The target, a GIY-YIG nuclease family protein from Gammaproteobacteria (possibly one domain of it): MVDNKLELKIAIDSFKSATDNFIQSLSFSTPELFENQIENKGLEISGVYYIEIRSEKFLRERQADWKRQFISFWDKTEFHATFTPKSKKKRLDAHKSMREWTPLYIGKSENIKKRLNDHKTLRLDQRTRGLKLDARGVYEHDCFRVSHIEISMDIYNYISATVENHFRNTINPLVGI

The starting design, a 78-residue minibinder: GDDDEEDEAEIRELKKIIKKLDRVFKAYQKRKRRRAANGGDDDEESEIERAMGRLFRQVLKIMARLLEKFERRERRRQ

A model of the two together, with the target as the first chain:
């Protein structure tokens, strides 16, 4: 006879598989410079966004230990008690070599353009979480780029967190969760 | 028992909806590739997006209902 408990588990597993396959088939758009993306009306859309930093921005000297240089650049003590994300050892450890563009942050939003502007312009004393690039004194044209995955509002509330988490675990951006 | 037959039928429906959702996921990605190549509006893509949302909600609803039933039965066995 049919074991309904087992059959339900099989159905749930097939749903997870279908969803995982869909998410794995998603890919980020061609990266564009941050300064262009914060003015891009085409980004008044819902989805997942991916911010990278040009590695040269945080390098001070020879390439002996780029991860320590990133930590020194980003995790300053004056930012400890603010609503701005820190680097994560787990994510740093996932990278074997430095690239020209270092994965910095992955997030989701119902309005990507607006959220990117928040990441740039929020002040340190604001409780809203963000990179706060201006307030950190790290923003510079040509040093940050953004790519995205559009997720229609019809499904955003159902899958956006899963998409975000999948790419965080695949790309391992250095900052955030 | 009658409970077993009802559960079997509900699980069969769940499996059908999951298969349909998988097909809609694939159709959506195919339409996205076509839009990137052609540009412009695509009314079929909007219909696919709505179908995707509806089917996702249906799967979640049926799964939640079945899990609650099985949890209640587990408690009674205590």
């Amino acid at each position: 006879m049919v074991d309904n408990k087992l059959e339900l588990k099989i159905a749930i597993d097939s749903f997870k598989s279908a969803t995982d396959n869909f998410i794995q088939s998603l890919s980020f758009s061609t990266p564009e410079l941050f300064e262009n993306q914060i003015e891009n009306k085409g980004l008044e859309i819902s989805g997942v966004y991916y911010i990278e930093i040009r590695s040269e921005k945080f390098l001070r000297e020879r390439q002996a230990d780029w991860k320590r240089q990133f930590i020194s650049f980003w995790d300053k003590t004056e930012f400890h008690a603010t609503f701005t994300p820190k680097s994560k050892k787990k994510r740093l450890d996932a990278h074997k070599s430095m690239r020209e563009w270092t994965p910095l942050y992955i997030g989701k939003s119902e309005n990507i353009k607006k959220r990117l502007n928040d990441h740039k312009t929020l002040r340190l004393d604001q409780r809203t979480r963000g990179l706060k690039l201006d307030a950190r004194g790290v923003y510079e044209h040509d040093c940050f780029r953004v790519s995205h995955i559009e997720i229609s509002m019809d499904i955003y509330n159902y899958i956006s967190a899963t998409v975000e988490n999948h790419f965080r675990n695949t790309i391992n951006p250095l900052v955030g969760i | 028992g009658d409970d077993d037959e009802e559960d079997e039928a509900e699980i069969r429906e769940l499996k059908k909806i999951i298969k349909k959702l998988d097909r809609v996921f694939k159709a959506y990605q195919k339409r996205k590739r076509r839009r990137a190549a052609n540009g412009g509006d695509d009314d079929e893509e909007s219909e696919i997006e709505r179908a995707m949302g509806r089917l996702f909600r249906q799967v979640l609803k049926i799964m939640a209902r079945l899990l609650e039933k099985f949890e209640r039965r587990e408690r009674r066995r205590q």

The site was largely a hydrophobic stripe along a target helix, through Leu8, Ala11, Ile12, Phe15, Ala18 and Phe22, with Ile155, Tyr158 and Ile159 alongside. The target's Lys5, Glu7, Glu150 and Asp154 put charges around its rim. Two binder helices lay against this surface.

All structures and binding outcomes here were computed, not measured. Each mutant was compared with the baseline, the best design up to that point.

## Mutant 1: K15Q and R57K

The binder's Lys15 formed a salt bridge with target Glu7 and lay against Ala11, while its Arg57 touched and hydrogen-bonded to target Tyr158. The modeled complex suggested that K15Q with R57K left binding about the same, so the baseline stayed.

Gln15 only grazed its old partners, and Lys57 rested on Tyr158 without the hydrogen bond. Neither polar link seemed essential.

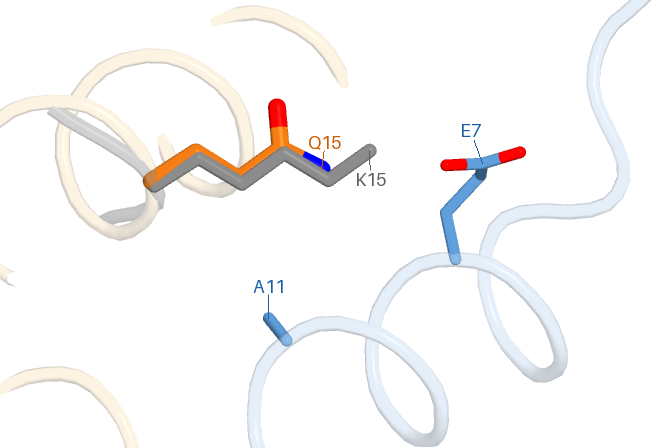
K15Q beside target Glu7 and Ala11, with the old side chain gray, the new one orange and target residues blue. Here and below, any dashes link polar atoms that lie close in one sampled model; the description keeps to bonds found in a majority of the models.

## Mutant 2: E8L and F56N

Binder Glu8 touched target Val2, and binder Phe56 sat among the target's Phe15, Thr19, Tyr158 and Ile159. For predicted binding, E8L with F56N was highly detrimental.

Leu8 just brushed the target's Val2 and Asn4, and Asn56 held only Tyr158. A small polar amide replaces a buried aromatic ring poorly, which made F56N the likelier cause, although the edits were not separated.

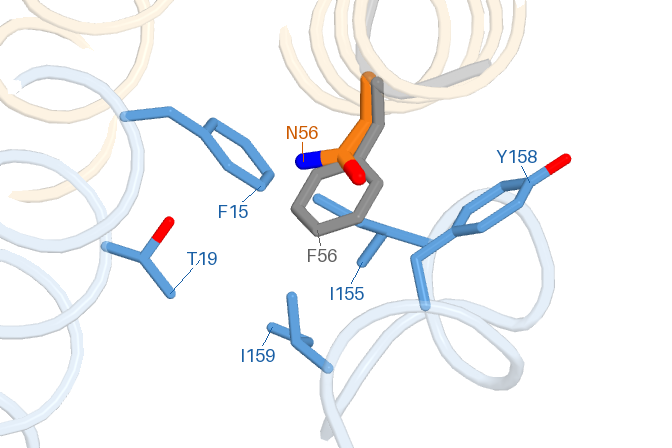
F56N with target Phe15, Thr19, Ile155, Tyr158 and Ile159.

## Mutant 3: I18Y and F25Y

In the binder's first helix, Ile18 covered target Ala11, Ser14 and Phe15, and Phe25 covered target Ala18 and Phe22. The computed verdict on I18Y with F25Y was strongly destabilizing for binding.

The mutant could not be placed reliably on the target. Tyrosine may have been too bulky at position 18, and burying either new hydroxyl could have been costly.

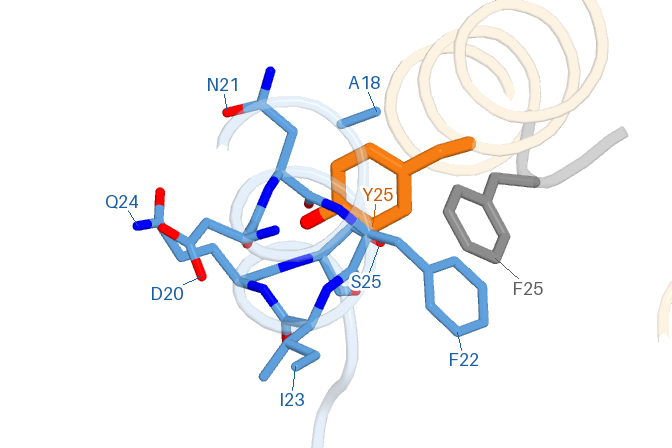
F25Y overlaid on the baseline's pose, near target Ala18, Phe22 and Ser25.

## Mutant 4: K30R and M63I

Binder Lys30 had no lasting contact with the target, while Met63, in the second helix, met target Ile12 and Phe15. The sequence containing K30R and M63I was predicted to bind more tightly, and it became the baseline.

Arg30 also stayed clear of the target, and Ile63 touched only Ile12. The contacts did not explain the gain. A compact, less flexible isoleucine may have fitted better, or arginine may have steadied its helix. In this new baseline, binder Phe25 also reached target Thr19, and Arg57 lacked its hydrogen bond.

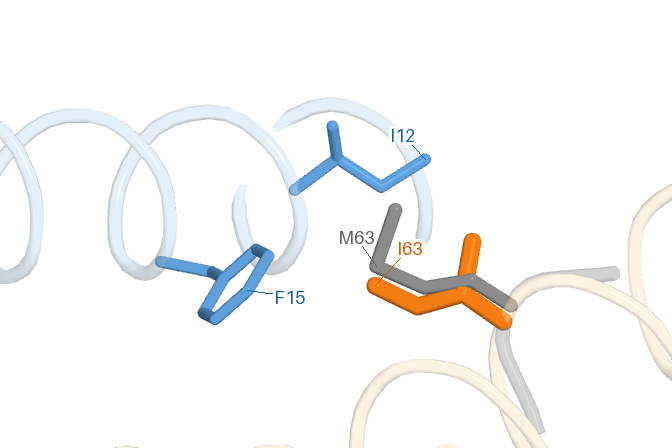
M63I with target Ile12 and Phe15.

## Mutant 5: F25Y and L60E

The binder's Phe25 lay on target Ala18, Thr19 and Phe22, and its Leu60 on target Phe15 and Tyr158. Set against the baseline, the F25Y and L60E mutant was a weaker binder in the prediction and was dropped.

Tyr25 kept the ring's contacts and added a hydrogen bond to Thr19, but Glu60 scarcely reached its aromatic neighbors. Binder Lys32 also lost a salt bridge to target Glu150. A carboxylate beside hydrophobic rings plausibly cost more than a new hydrogen bond could repay.

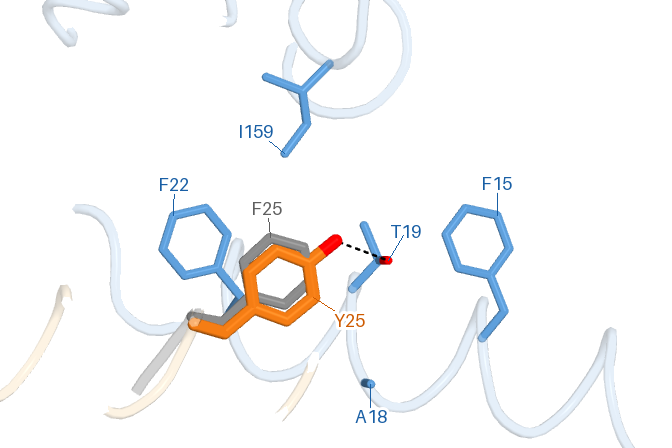
F25Y with target Phe15, Ala18, Thr19, Phe22 and Ile159.

## Mutant 6: L14F and R57W

Binder Leu14 rested on target Ala11, and binder Arg57 on target Tyr158. Following L14F and R57W, the binder was expected to hold the target far more weakly.

Phe14 reached target Ile12 as well as Ala11, and Trp57 stayed on Tyr158. Farther away, binder Gln29 left target Phe22, and the Lys32 bridge to target Glu150 broke. The larger rings may have shifted the helices, so an added contact did not imply a better fit.

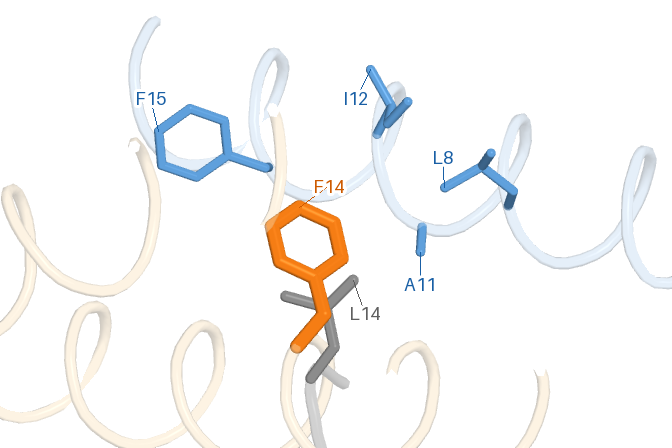
L14F with target Leu8, Ala11, Ile12 and Phe15.

## Mutant 7: K15N and R50Y

The binder's Lys15 paired with target Glu7 and touched Ala11, whereas its Arg50 only skimmed target Asp154. The modeled complex suggested that K15N with R50Y loosened binding.

Asn15 lost the salt bridge and hardly met Ala11, while Tyr50 remained marginal. Since Gln15 had given up the same bridge without evident cost, that loss was an incomplete explanation. Asparagine's lower helix propensity, or removing a positive charge near Asp154, may have mattered.

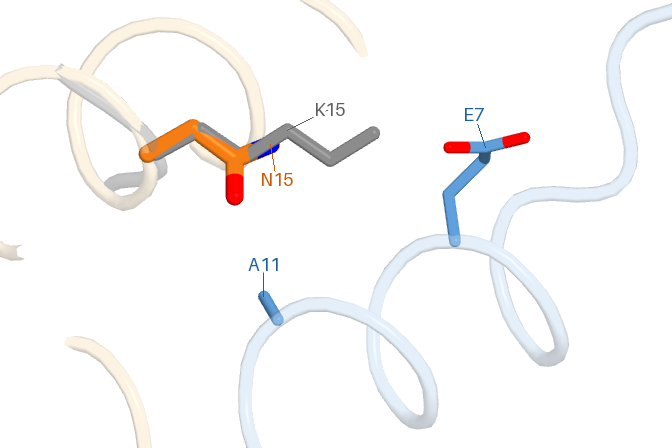
K15N with target Glu7 and Ala11.

## Mutant 8: Q29E and M52S

Binder Gln29 lay against target Phe22 and hydrogen-bonded to Ser25, while binder Met52 touched target Phe22 and Ile155. For modeled binding, Q29E with M52S was severely detrimental.

Glu29 touched Ser25 without the hydrogen bond, and Ser52 barely reached Ile155. Both had left Phe22. Adding a charge and shortening a nonpolar side chain probably left this end of the hydrophobic stripe poorly covered.

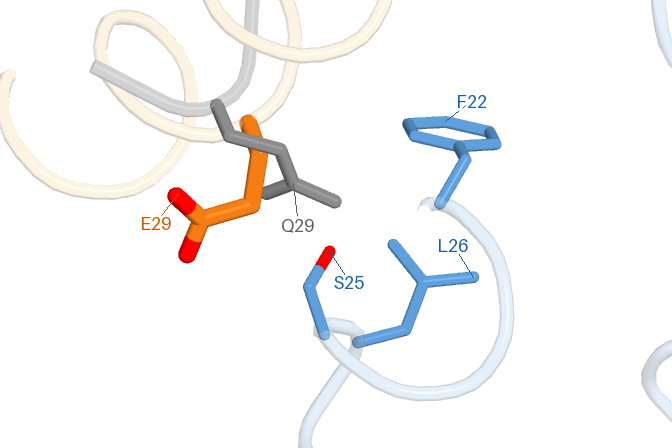
Q29E with target Phe22, Ser25 and Leu26.

## Mutant 9: E8T and F56K

The binder's Glu8 met target Val2 at the edge of the site, and its Phe56 filled the space between target Phe15, Thr19, Tyr158 and Ile159. E8T with F56K was computed to be heavily destabilizing for binding.

No trustworthy bound arrangement emerged. Lysine would have brought a charge into a mostly nonpolar pocket. Together with mutant 2, this suggested that the pocket needed a large hydrophobic occupant, though position 8 had changed both times.

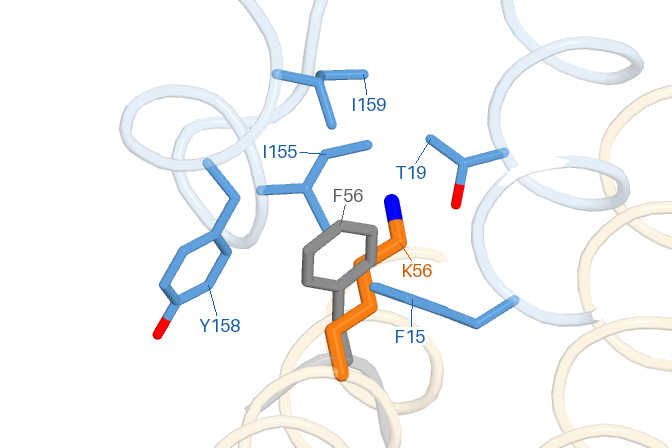
F56K overlaid on the baseline's pose, with target Phe15, Thr19, Ile155, Tyr158 and Ile159.

## Mutant 10: L21E and L66P

Binder Leu21 sat against target Phe15, and binder Leu66 against target Leu8. The sequence containing L21E and L66P was predicted to bind much more loosely.

Its position on the target was uncertain, so no new contacts could be read. Either edit could have been responsible: glutamate is costly to bury against a phenyl ring, and proline interrupts a helix's backbone hydrogen bonds.

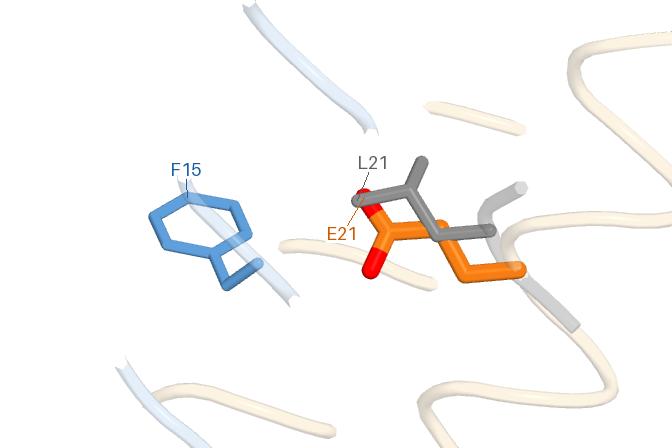
L21E overlaid on the baseline's pose, beside target Phe15.

## Mutant 11: I11M and R57K

The binder's Ile11 nestled among target Asn4, Glu7 and Leu8, and its Arg57 leaned on target Tyr158. Compared with the baseline, the I11M and R57K mutant was a far weaker binder in the model.

Lys57 kept Tyr158, but Met11 lost Asn4. Nearby, binder Asp4 lost its backbone hydrogen bond to Asn4, and binder Glu8 and Lys15 slipped off target Val2 and Ala11, respectively. Because R57K had seemed tolerated in mutant 1, suspicion fell on I11M. The branched isoleucine may have seated this end of the helix.

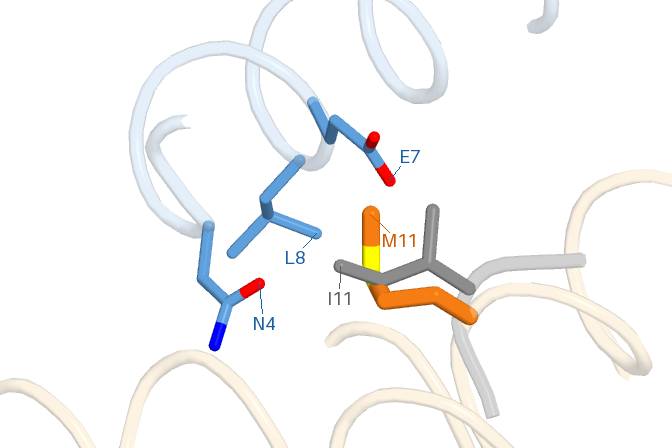
I11M with target Asn4, Glu7 and Leu8.

## Mutant 12: E8L and I63F

Binder Glu8 touched target Val2, and binder Ile63 touched target Ile12. Following E8L and I63F, predicted binding was much weaker.

Leu8 kept Val2, and Phe63 spread across the target's Leu8, Ile12 and Phe15. However, binder Leu60 lost target Phe15, and binder Phe25 lost target Thr19. The ring may have crowded out neighboring packing, though E8L could also have contributed.

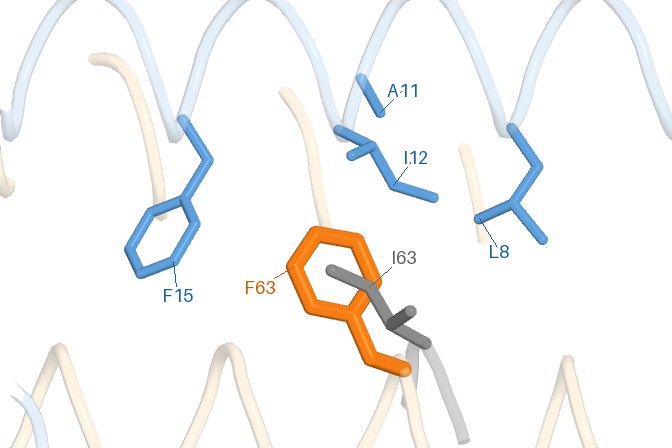
I63F with target Leu8, Ala11, Ile12 and Phe15.

## Mutant 13: L14E and L67M

The binder's Leu14 covered target Ala11, and its Leu67 covered target Leu8. The modeling suggested that L14E with L67M greatly loosened binding.

It yielded no dependable complex. Methionine is usually a mild replacement for leucine, so the likelier problem was glutamate's charge facing the methyl group of Ala11.

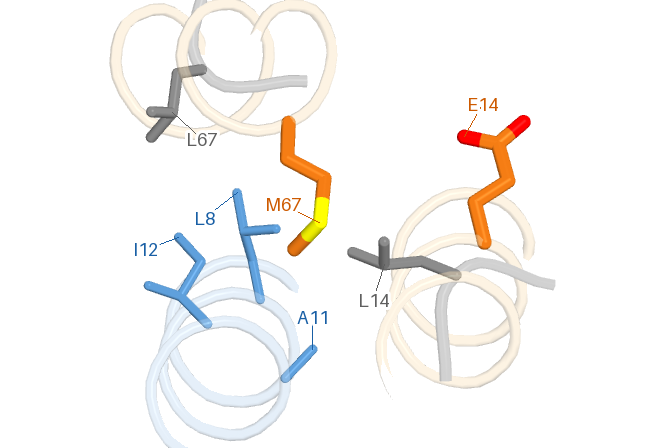
L67M and L14E overlaid on the baseline's pose, with target Leu8, Ala11 and Ile12.

## Mutant 14: E8A and F25M

Binder Glu8 lay beside target Val2, and binder Phe25 spanned target Ala18, Thr19 and Phe22. For predicted binding, E8A with F25M was beneficial, and both edits joined K30R and M63I in the baseline.

Ala8 only grazed target Asn4, and Met25 kept Ala18 and Phe22. Binder Phe56 gained target Ile155, although Arg57 left target Tyr158 and the Lys32 bridge to target Glu150 disappeared. Flexible methionine may have let the helices settle more comfortably, and alanine favors helix formation. Neither edit could be credited alone.

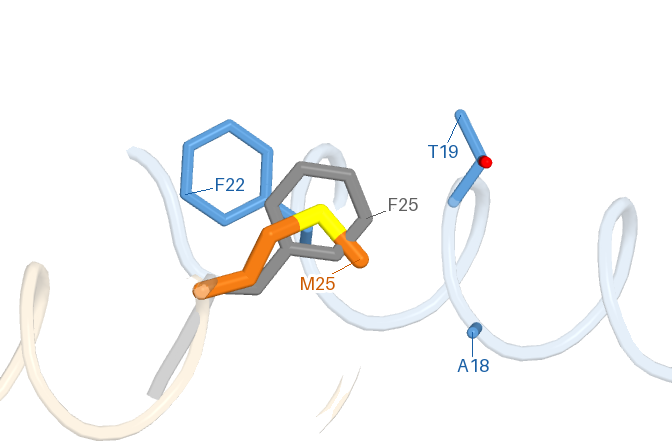
F25M with target Ala18, Thr19 and Phe22.

## Mutant 15: L14I and E49Y

Binder Leu14 touched target Ala11, while binder Glu49 touched target Ser152 and sat near the like-charged Asp154. The computed verdict on L14I with E49Y was destabilizing for binding, so the baseline stayed.

Tyr49 removed the charge pairing and touched target Ser152 and Ile155, but Ile14 drew back from Ala11. The apparent gains at position 49 may have been outweighed by poorer packing at 14, where leucine's shape seemed to matter.

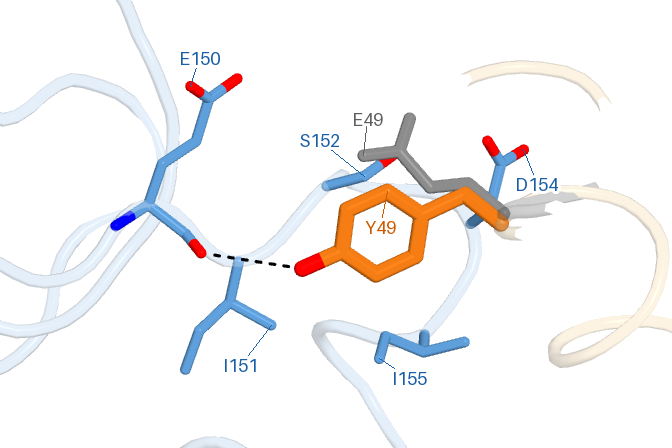
E49Y with target Glu150, Ile151, Ser152, Asp154 and Ile155.

## Mutant 16: I18M and E74R

The binder's Ile18 lay over target Ala11, Ser14 and Phe15, and its Glu74 formed a salt bridge with target Lys5. The sequence containing I18M and E74R was predicted to bind more loosely and was not kept.

Met18 retained the same partners, but binder Leu14 and Lys15 lost target Ala11, and binder Asp22 lost target Ala18. Arg74 made no stable contact. Both a displaced first helix and the charge reversal near Lys5 were plausible causes.

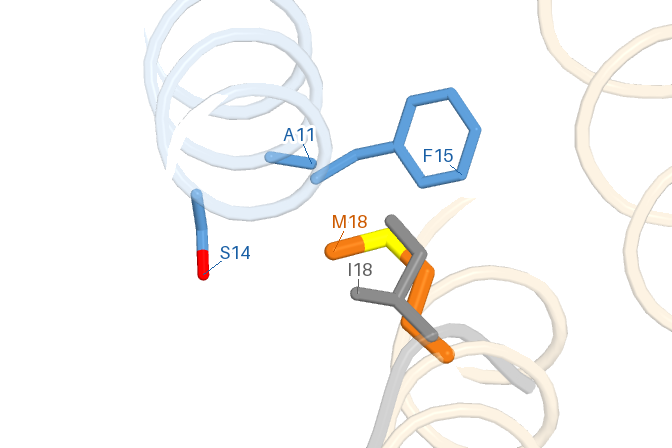
I18M with target Ala11, Ser14 and Phe15.

## What the predictions favored

The best design was mutant 14, carrying E8A, F25M, K30R and M63I. It had a confidently modeled interface and was predicted to bind far better than the start.

Its sequence: GDDDEEDAAEIRELKKIIKKLDRVMKAYQRRKRRRAANGGDDDEESEIERAMGRLFRQVLKIIARLLEKFERRERRRQ

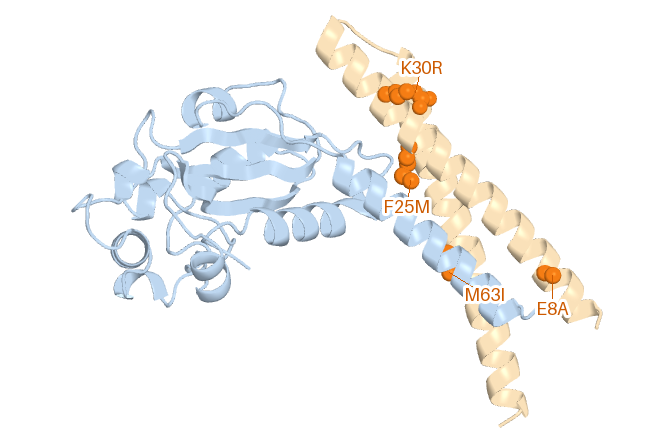
The final complex, with the target pale blue, the binder pale orange and side chains that differ from the start as orange spheres.

Because edits came in pairs, preferences at single positions remained inferences. The predictions favored well-fitted hydrophobic side chains along the target's stripe. On the binder's first helix, these were Ile11 against target Leu8, Leu14 against Ala11, Ile18 and Leu21 against Phe15, and a flexible Met25 against Ala18 and Phe22. On the second, they were Met52 against target Ile155, an aromatic Phe56 and Leu60 by Phe15 and Tyr158, a compact Ile63 against Ile12, and Leu66 and Leu67 over Leu8.

At the rim, the favored design kept binder Gln29 hydrogen-bonded to target Ser25 and an acidic Glu74 opposite Lys5. The salt bridges to target Glu7 and Glu150 appeared dispensable.

The predictions argued against charged or small polar residues on the binder's hydrophobic face, proline within a helix, and larger rings at positions 14, 18 and 63. Even conservative swaps at 11, 14 and 18 accompanied weaker predicted binding, so this target appeared to reward matching shape more than added bulk.